# Shaping a minibinder against phosphoglycerate mutase

A phenylalanine on a loop is the landmark of this site on bacterial phosphoglycerate mutase. Prolines and aspartates share its loop, and a helix and a short stretch of strand lie nearby.

Target sequence: MHLYCLRHGETTYNVAGLCNDDPGDPAFLTERGVQQAEAAAERLRAVTLERIFVSALPRTQQTAAIVNRYHDLPITVHAGLNDIRSGFNNRPVSDYFAATAHDPLHARVNGGESLLDHKRRVIHFLDWLRAQSLRHVLVIAHEETLRVFAAHARGLADPDHRRLSFANGEILEFDL

Starting binder, 77 residues: MKKKFTKEEEEEYFKSLKLIFEFRVKSNKGNVDVAEEQILEMISNFKDEELKKSFEKRIKKLYKKKKKKKKKKKKKR

Modelled complex:
């Protein structure tokens, strides 16, 4: 299976530096975020795709609606792709990092997920996806989700995946 | 503290929501009732009550238009 992974376009929460992992507090794409999604649409225009998967969070669905302009494919929502539950929804990302710095892999704060909890959930999604017998797939998700995909595909140890960084609107490719 | 969106940001999201509604109609083999139910469920999770009510009203208007077109198409058989 050939997998394309896209980080959603820039949102108001990205600009403000806030955690946003609750679908009830939607973040919408900024003007720049829309432009990033449009650029991704152009880059993917000639790419053969069978299915598009998104998280339950509005920003991935908004990005998908723009990106799907030329393909007109079914878009499937899968909660396994949701952003990591930080326990800091609507709070500064810096507060989340400070609260988890003592044990970055295992810390669960305010009822949130650890990095390893999130990795397990995303790997279960990947196992489910392989069972669908699809050849060319687009996934639109979050930076932490893309870290798991990239670390898994590259065989990186768990401490190292947190060092990966992906811009809003960035596209990665993997053979699984 | 920045929980408010610009009017432009809300309109851009609603344009995308219209497209998502169209895609769900296709995914449900033309079943507009199921597609509306799915979109309204997504919107129902929003904590901002004014935003929720606005989007629900606008989606229901689109639903009525699609039901009217489907009914007219059925009569032209």
């Amino acid at each position: 299976m050939h997998l394309y992974c896209l980080r959603h376009g820039e949102t108001t929460y990205n600009v403000a530096g806030l955690c946003n992992d609750d679908p009830g507090d939607p973040a919408f794409l900024t003007e720049r975020g829309v432009q990033q999604a449009e650029a991704a649409a152009e880059r993917l225009r000639a790419v053969t795709l069978e299915r598009i998967f998104v998280s339950a969070l509005p920003r991935t669905q908004q990005t998908a609606a723009i990106v799907n302009r030329y393909h007109d494919l079914p878009i499937t929502v899968h909660a396994g792709l949701n952003d990591i539950r930080s326990g800091f929804n609507n709070r500064p990302v810096s507060d989340y990092f400070a609260a988890t710095a003592h044990d970055p892999l295992h810390a669960r704060v305010n009822g949130g997920e650890s990095l390893l909890d999130h990795k397990r959930r995303v790997i279960h999604f990947l196992d489910w996806l392989r069972a669908q017998s699809l050849r060319h797939v687009l996934v639109i998700a979050h930076e932490e989700t893309l870290r798991v995909f990239a670390a898994h595909a590259r065989g990186l140890a768990d401490p190292d995946h947190r060092r990966l960084s992906f811009a809003n609107g960035e596209i990665l490719e993997f053979d699984l | 503290m920045k929980k408010k969106f610009t009017k432009e940001e809300e309109e851009e999201y609603f344009k995308s929501l219209k497209l998502i509604f169209e895609f769900r109609v296709k995914s449900n083999k033309g079943n507009v009732d199921v597609a509306e139910e799915q979109i309204l469920e997504m919107i129902s999770n929003f904590k901002d009550e004014e935003l929720k009510k606005s989007f629900e009203k606008r989606i229901k208007k689109l639903y009525k238009k699609k039901k009217k077109k489907k009914k007219k198409k059925k009569k032209k058989r």

Nothing here is measured; every structure and outcome is a prediction. Each round makes substitutions in the current lead, initially the starting binder.

## Round 1: E12L+K26D+N45H

Binder K26 forms a salt bridge with target D72, while E12 grazes target V34 and Q62, and N45 target G24. How does E12L+K26D+N45H affect the favourability of binding?

Prediction: Computed favourability falls sharply, and no reliable pose emerges. Placing aspartate beside target D72 may turn attraction into repulsion, though the other substitutions could contribute.

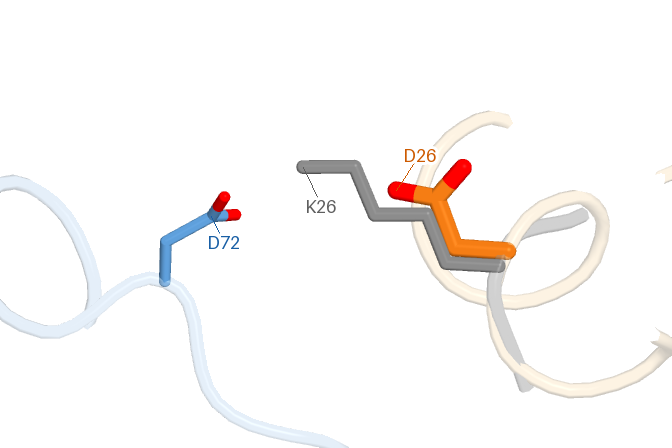
K26D overlaid on the earlier pose near target D72, with the old side chain gray, the new orange and target residues blue. Here and below, any dashes link polar atoms that lie close in one sampled model; a bond that most other predictions lack is treated as absent in the text.

## Round 2: R24L+K47L

Binder R24 brushes target Q61 and V77. K47, in a binder loop, pairs with target D22 and D25 and bonds backbone to backbone with G24. What does R24L+K47L do to recognition?

Prediction: Modelled recognition suffers. In a different pose, binder L47 rests on target F28 and L24 grazes target A65. Losing the salt bridges may matter.

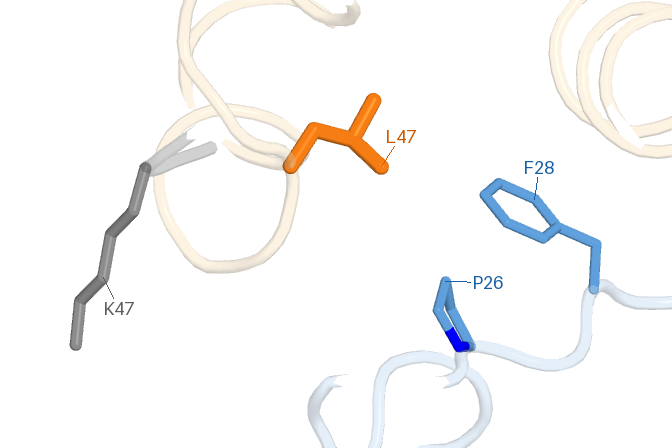
K47L near target P26 and F28, with the old binder overlaid on the new pose.

## Round 3: E9F+L19A+L51S

Binder E9 skims target T12, F28, L29 and T30; L19 lies against target A65, and L51 against target F28. Does E9F+L19A+L51S retain less affinity than the current lead?

Prediction: Yes, far less is expected, and the binder finds no convincing placement. Trimming both leucines plausibly removes useful hydrophobic surface, while the new ring may crowd the target loop.

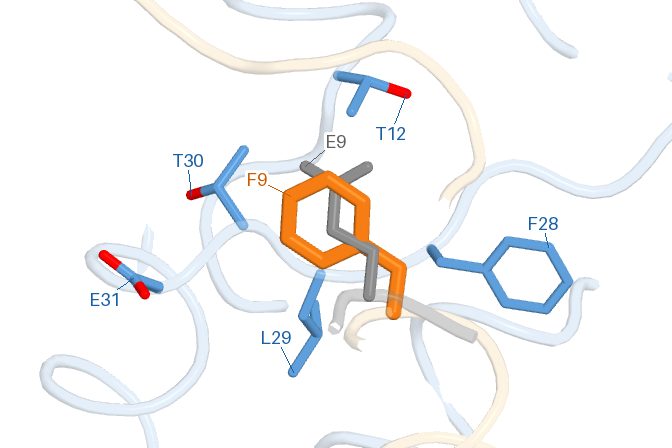
E9F beside target T12, F28, L29, T30 and E31.

## Round 4: F23I+F46K

Binder F23, on helix 1, covers target A65, N68 and I75, and loop residue F46 meets target P26 and P58. Should F23I+F46K bind worse than the current lead?

Prediction: Yes, predicted binding is much worse, with no dependable pose. Charged lysine probably replaces a ring poorly against nonpolar prolines, but neither substitution is tested alone.

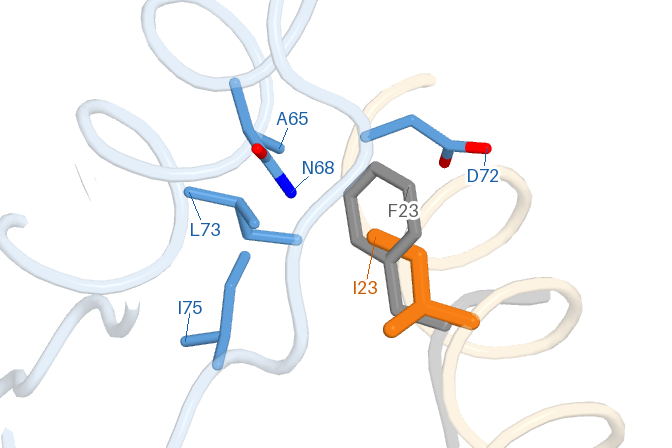
F23I overlaid on the earlier pose, near target A65, N68 and I75.

## Round 5: E12R+L19F+K47Y

Binder E12 lightly touches target V34 and Q62, L19 meets target A65, and K47 bridges target D22 and D25. Does E12R+L19F+K47Y bring a gain in affinity?

Prediction: No, computed affinity drops steeply, and the placement is uncertain. Tyrosine cannot balance the aspartates' charge, which is one possible cause among these changes.

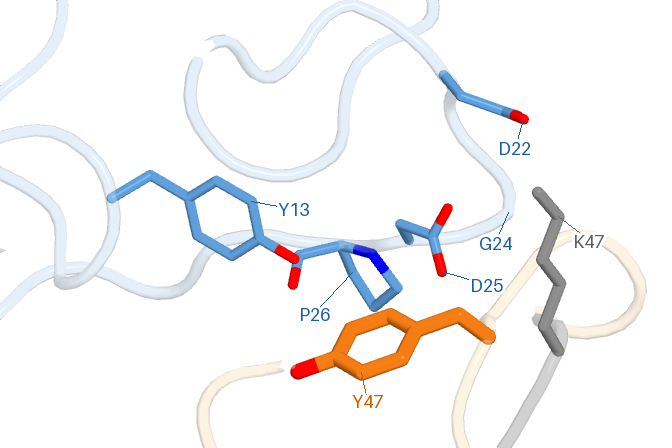
K47Y overlaid on the earlier pose, near target D22, G24 and D25.

## Round 6: Y13R+F46Y

Binder Y13 sits against target F28, P58 and Q62, and F46 against target P26 and P58. Does Y13R+F46Y weaken or strengthen the association?

Prediction: It greatly weakens the modelled association, leaving no trustworthy pose. An added charge and hydroxyl may suit this largely nonpolar patch badly. The starting binder remains the current lead.

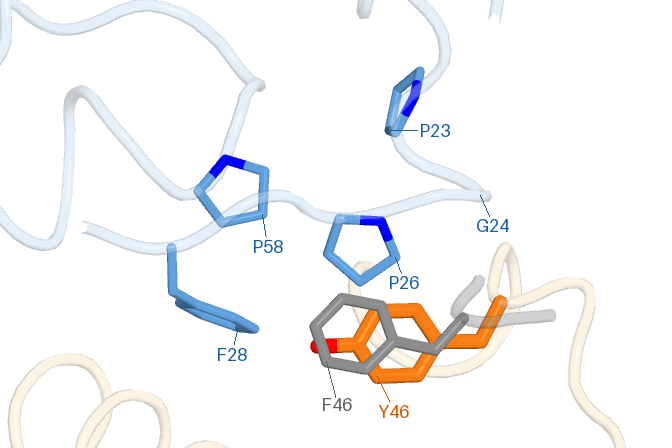
F46Y among target P23, G24, P26, F28 and P58.

## Round 7: F23S+R77Q

Binder F23 contacts target A65, N68 and I75, whereas the binder's terminal R77 has no lasting partner. How does F23S+R77Q affect the favourability of binding?

Prediction: Computed favourability rises greatly, and this becomes the current lead. The pose shifts, with binder S23 still on target A65. Binder Y13 packs against target P26 and hydrogen-bonds to its backbone, and binder S16 moves its packing from target Q62 to F28. The smaller side chain may let helix 1 settle better; position 77 stays out of contact, though its effect is not separated.

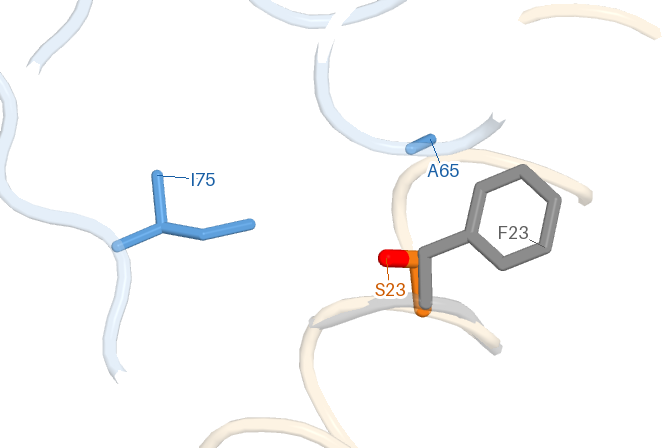
F23S near target A65 and I75, with the old binder overlaid on the new pose.

## Round 8: Y13M+K47Y

Binder Y13 now engages target P26 and F28, while K47 holds target D22, G24 and D25. What does Y13M+K47Y mean for recognition?

Prediction: Modelled recognition suffers badly. In a shifted pose, binder M13 keeps the packing without the hydrogen bond, and Y47 moves to target P23 and A56. Giving up polar contacts at both positions is a likely cost.

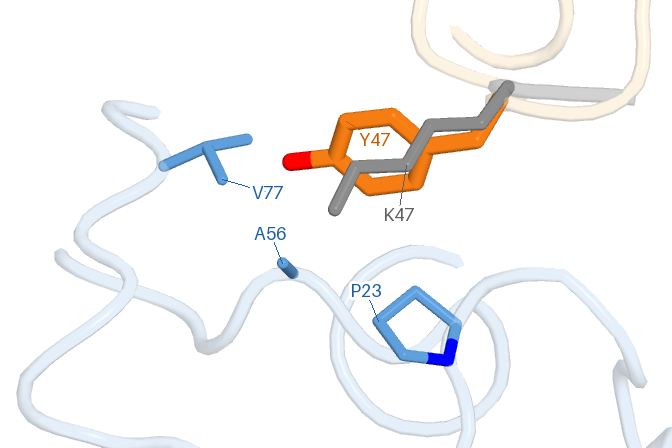
K47Y near target P23, A56 and V77, with the old binder overlaid on the new pose.

## Round 9: L17K+R24F

Binder L17 leans on target F28; R24 hydrogen-bonds to target Q61 and lies against I75. Does L17K+R24F retain less affinity than the current lead?

Prediction: Yes, much less is expected. The binder shifts, its K17 scarcely reaching target F28 and its F24 landing on target Q62 and A65. A charge beside the target's aromatic ring plausibly disrupts hydrophobic packing.

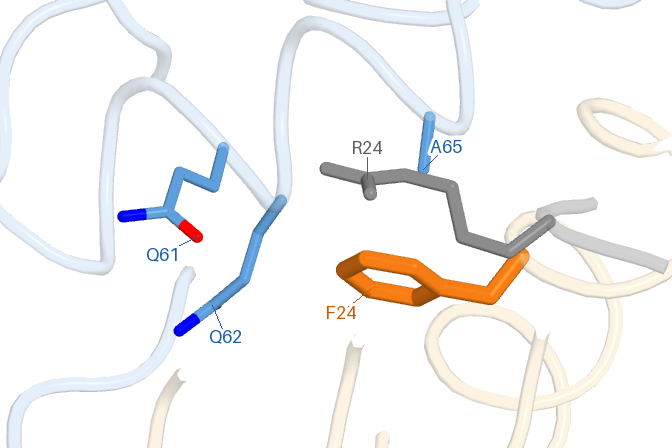
R24F near target Q61, Q62 and A65, with the old binder overlaid on the new pose.

## Round 10: S23G+K26L

Binder S23 rests on target A65, and K26 pairs with target D72. Should S23G+K26L bind worse than the current lead?

Prediction: Yes, predicted binding is worse. Both new residues only graze those partners. Glycine has no side chain to pack and leucine no charge to pair, so either loss could be responsible.

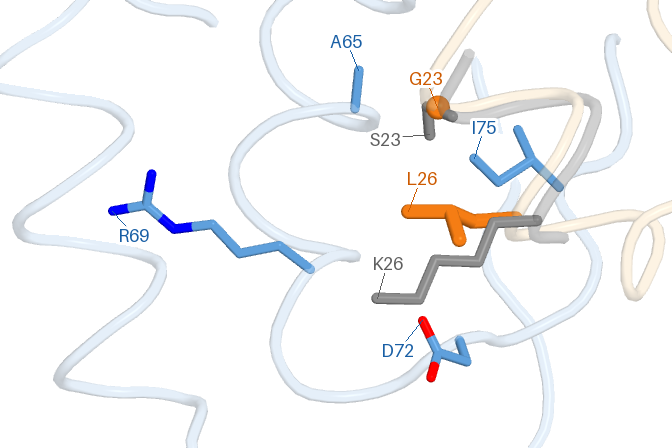
S23G+K26L beside target A65, R69, D72 and I75.

## Round 11: F5Y+R24F+S27G

Binder F5 has no stable contact, R24 engages target Q61 and I75, and S27 skims target N68 and D72 through I75. Does F5Y+R24F+S27G bring a gain in affinity?

Prediction: Yes, computed affinity improves, and all three substitutions join the current lead. Binder F24 lies on target I75, Y5 brushes target P26, and G27 skims target D72 through P74. Binder S23 and Q38 gain hydrogen bonds to target N68 and the I75 backbone respectively, while binder Y13 leaves target P26. Glycine may allow a closer approach as the ring covers isoleucine. R24F also appears in round 9, so its companions seem to matter.

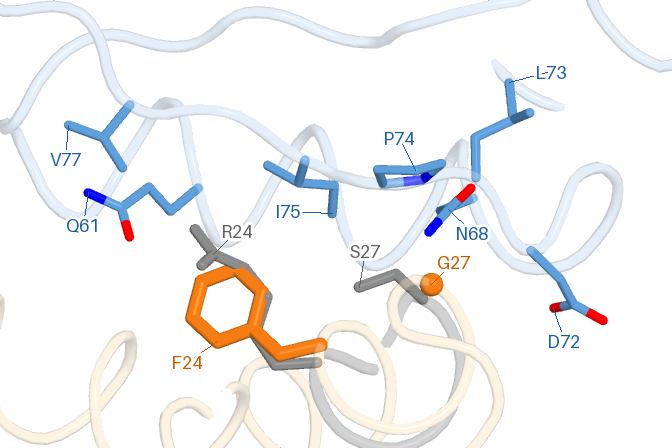
R24F+S27G near target Q61, N68, D72, P74 and I75.

## Round 12: Y13F+G27A+N45T

Binder Y13 meets target F28, G27 lies just within reach of target D72 through P74, and N45 rests on target P23. Does Y13F+G27A+N45T weaken or strengthen the association?

Prediction: The modelled association is far weaker. Binder F13 keeps target F28, but A27 only brushes target N68 and D72, and T45 target P23 and G24. The hydrogen bonds from binder S23 and Q38 vanish, perhaps because even a methyl group at position 27 hinders close approach.

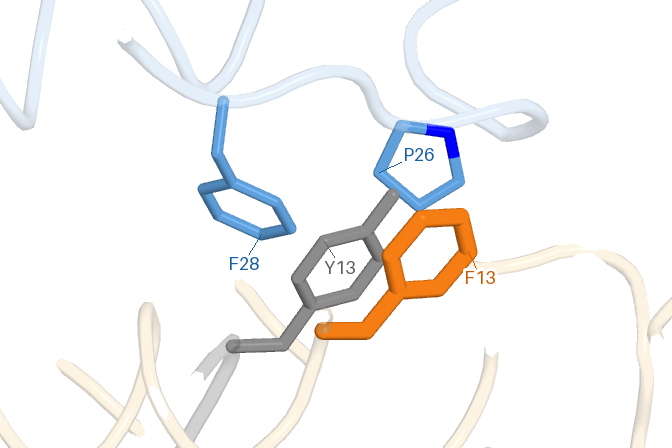
Y13F beside target P26 and F28.

## Round 13: Y13A+I20W+M42V

Binder Y13 contacts target F28, I20 target Q61 and Q62, and M42, on helix 2, target P58 and Q61. How does Y13A+I20W+M42V affect the favourability of binding?

Prediction: Computed favourability falls a long way. Binder A13 still meets target F28, W20 additionally reaches target A65, and V42 touches target F28 and P58. The pose shifts, detaching binder S23 and F24 from their partners, possibly because bulky tryptophan displaces the helix.

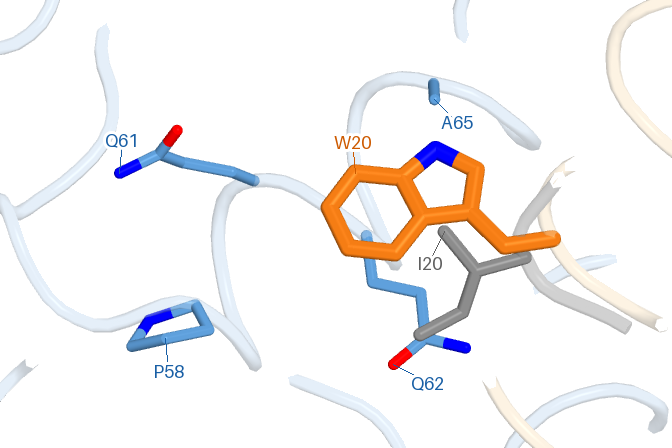
I20W near target P58, Q61, Q62 and A65, with the old binder overlaid on the new pose.

## Round 14: S16D+G27L

Binder S16 touches target F28 and hydrogen-bonds to Q62, while G27 skirts target D72 through P74. How does S16D+G27L change recognition?

Prediction: Modelled recognition deteriorates severely, with no credible pose. Aspartate may bury a charge against target F28, and leucine may not fit where glycine does.

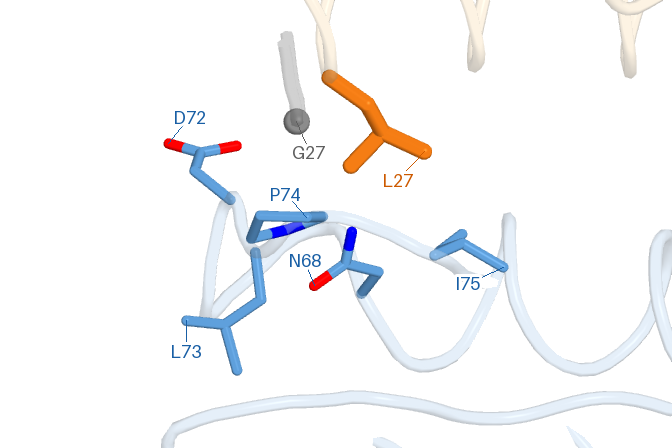
G27L beside target N68, D72, L73, P74 and I75.

## Round 15: S16F+M42L

Binder S16 engages target F28 and Q62, and M42 lies on target P58 and Q61. Does S16F+M42L retain less affinity than the current lead?

Prediction: No, expected affinity is about the same, and the current lead stays. Both new residues pack against the same partners. The ring's larger surface may offset serine's lost hydrogen bond.

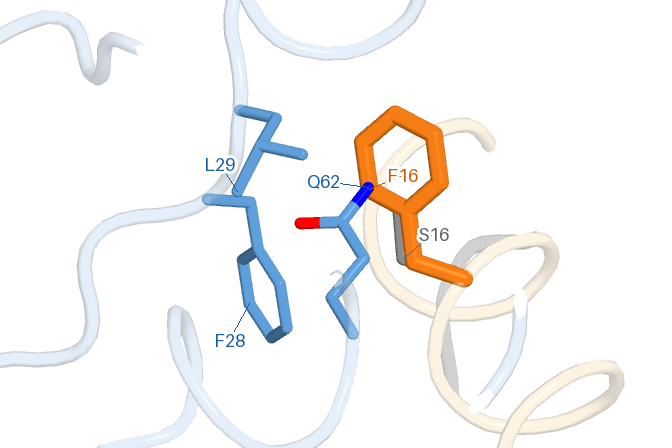
S16F beside target F28, L29 and Q62.

## Round 16: L19F+K26R+N45R

Binder L19 grazes target A65 and R69, K26 rests on target D72, and N45 on target P23. Should L19F+K26R+N45R bind worse than the current lead?

Prediction: No, predicted binding is roughly equal, and nothing is carried forward. Binder F19 covers target A65, I66 and R69, R26 forms a salt bridge with target D72, and R45 meets target P23 and A56. The added contacts do not explain the level result.

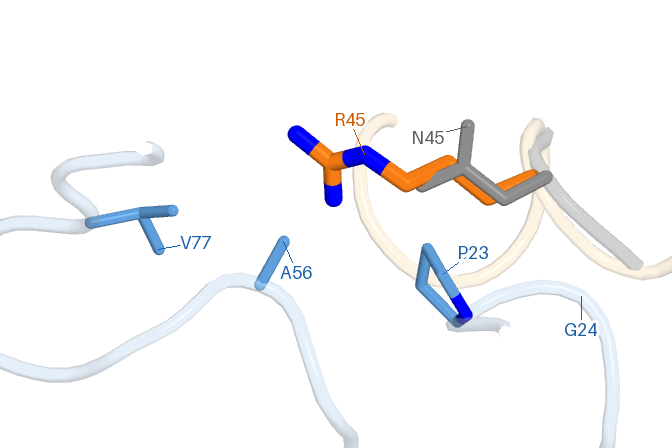
N45R near target P23, G24, A56 and V77.

## Round 17: L17M+L19F+K47T

Binder L17 meets target F28, L19 brushes target A65 and R69, and K47 holds target D22, G24 and D25. Does L17M+L19F+K47T bring a gain in affinity?

Prediction: No, computed affinity is essentially unchanged, so the current lead stands. Binder M17 keeps target F28, and F19 again covers target A65, I66 and R69. Binder T47 loses the salt bridges but preserves the backbone bond to target G24 and adds a side-chain hydrogen bond there, which may compensate.

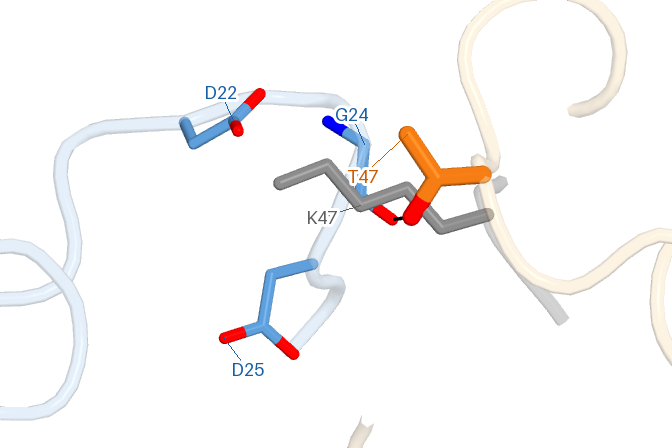
K47T beside target D22, G24 and D25.

## The best design

The best design comes from round 11. It carries F5Y+F23S+R24F+S27G+R77Q and is predicted to bind far better than the start.

Final sequence: MKKKYTKEEEEEYFKSLKLIFESFVKGNKGNVDVAEEQILEMISNFKDEELKKSFEKRIKKLYKKKKKKKKKKKKKQ

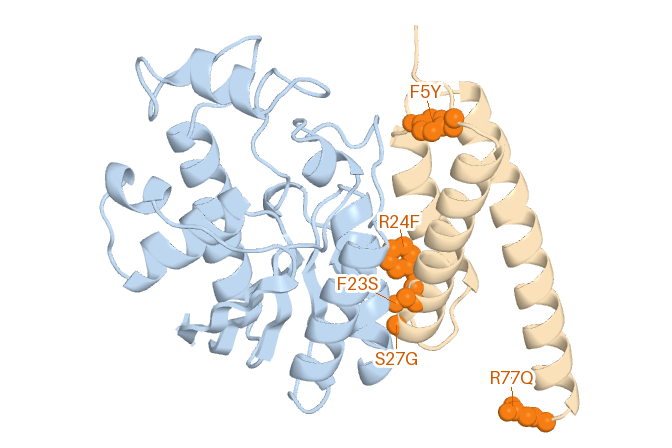
The whole final complex, with the target pale blue, the binder pale orange and side chains that differ from the start as orange spheres.

## What this target wants from a binder

Because substitutions always arrive in groups, these preferences are inferences. Around target F28, the predictions favour uncharged packing from binder Y13, S16 and L17. Phenylalanine at 16 and methionine at 17 appear tolerated, whereas every variant with a charge at one of these three positions fares far worse. Nearby, they favour keeping binder I20, M42 and F46 against target Q61, Q62, P58 and P26, with leucine an acceptable alternative at 42.

Toward target A65, N68 and I75, the favoured binder combination is a small, hydrogen-bonding S23, an aromatic F24 and G27, with Q38 reaching the target backbone. Lysine or arginine at binder position 26 suits target D72. The predictions argue against aspartate or leucine there, and against enlarging G27.

At the target's acidic loop, they favour a binder residue 47 that preserves the backbone bond to target G24 and adds a polar contact, as lysine and threonine do. Leucine and tyrosine there appear only in variants predicted to bind worse, and are best avoided.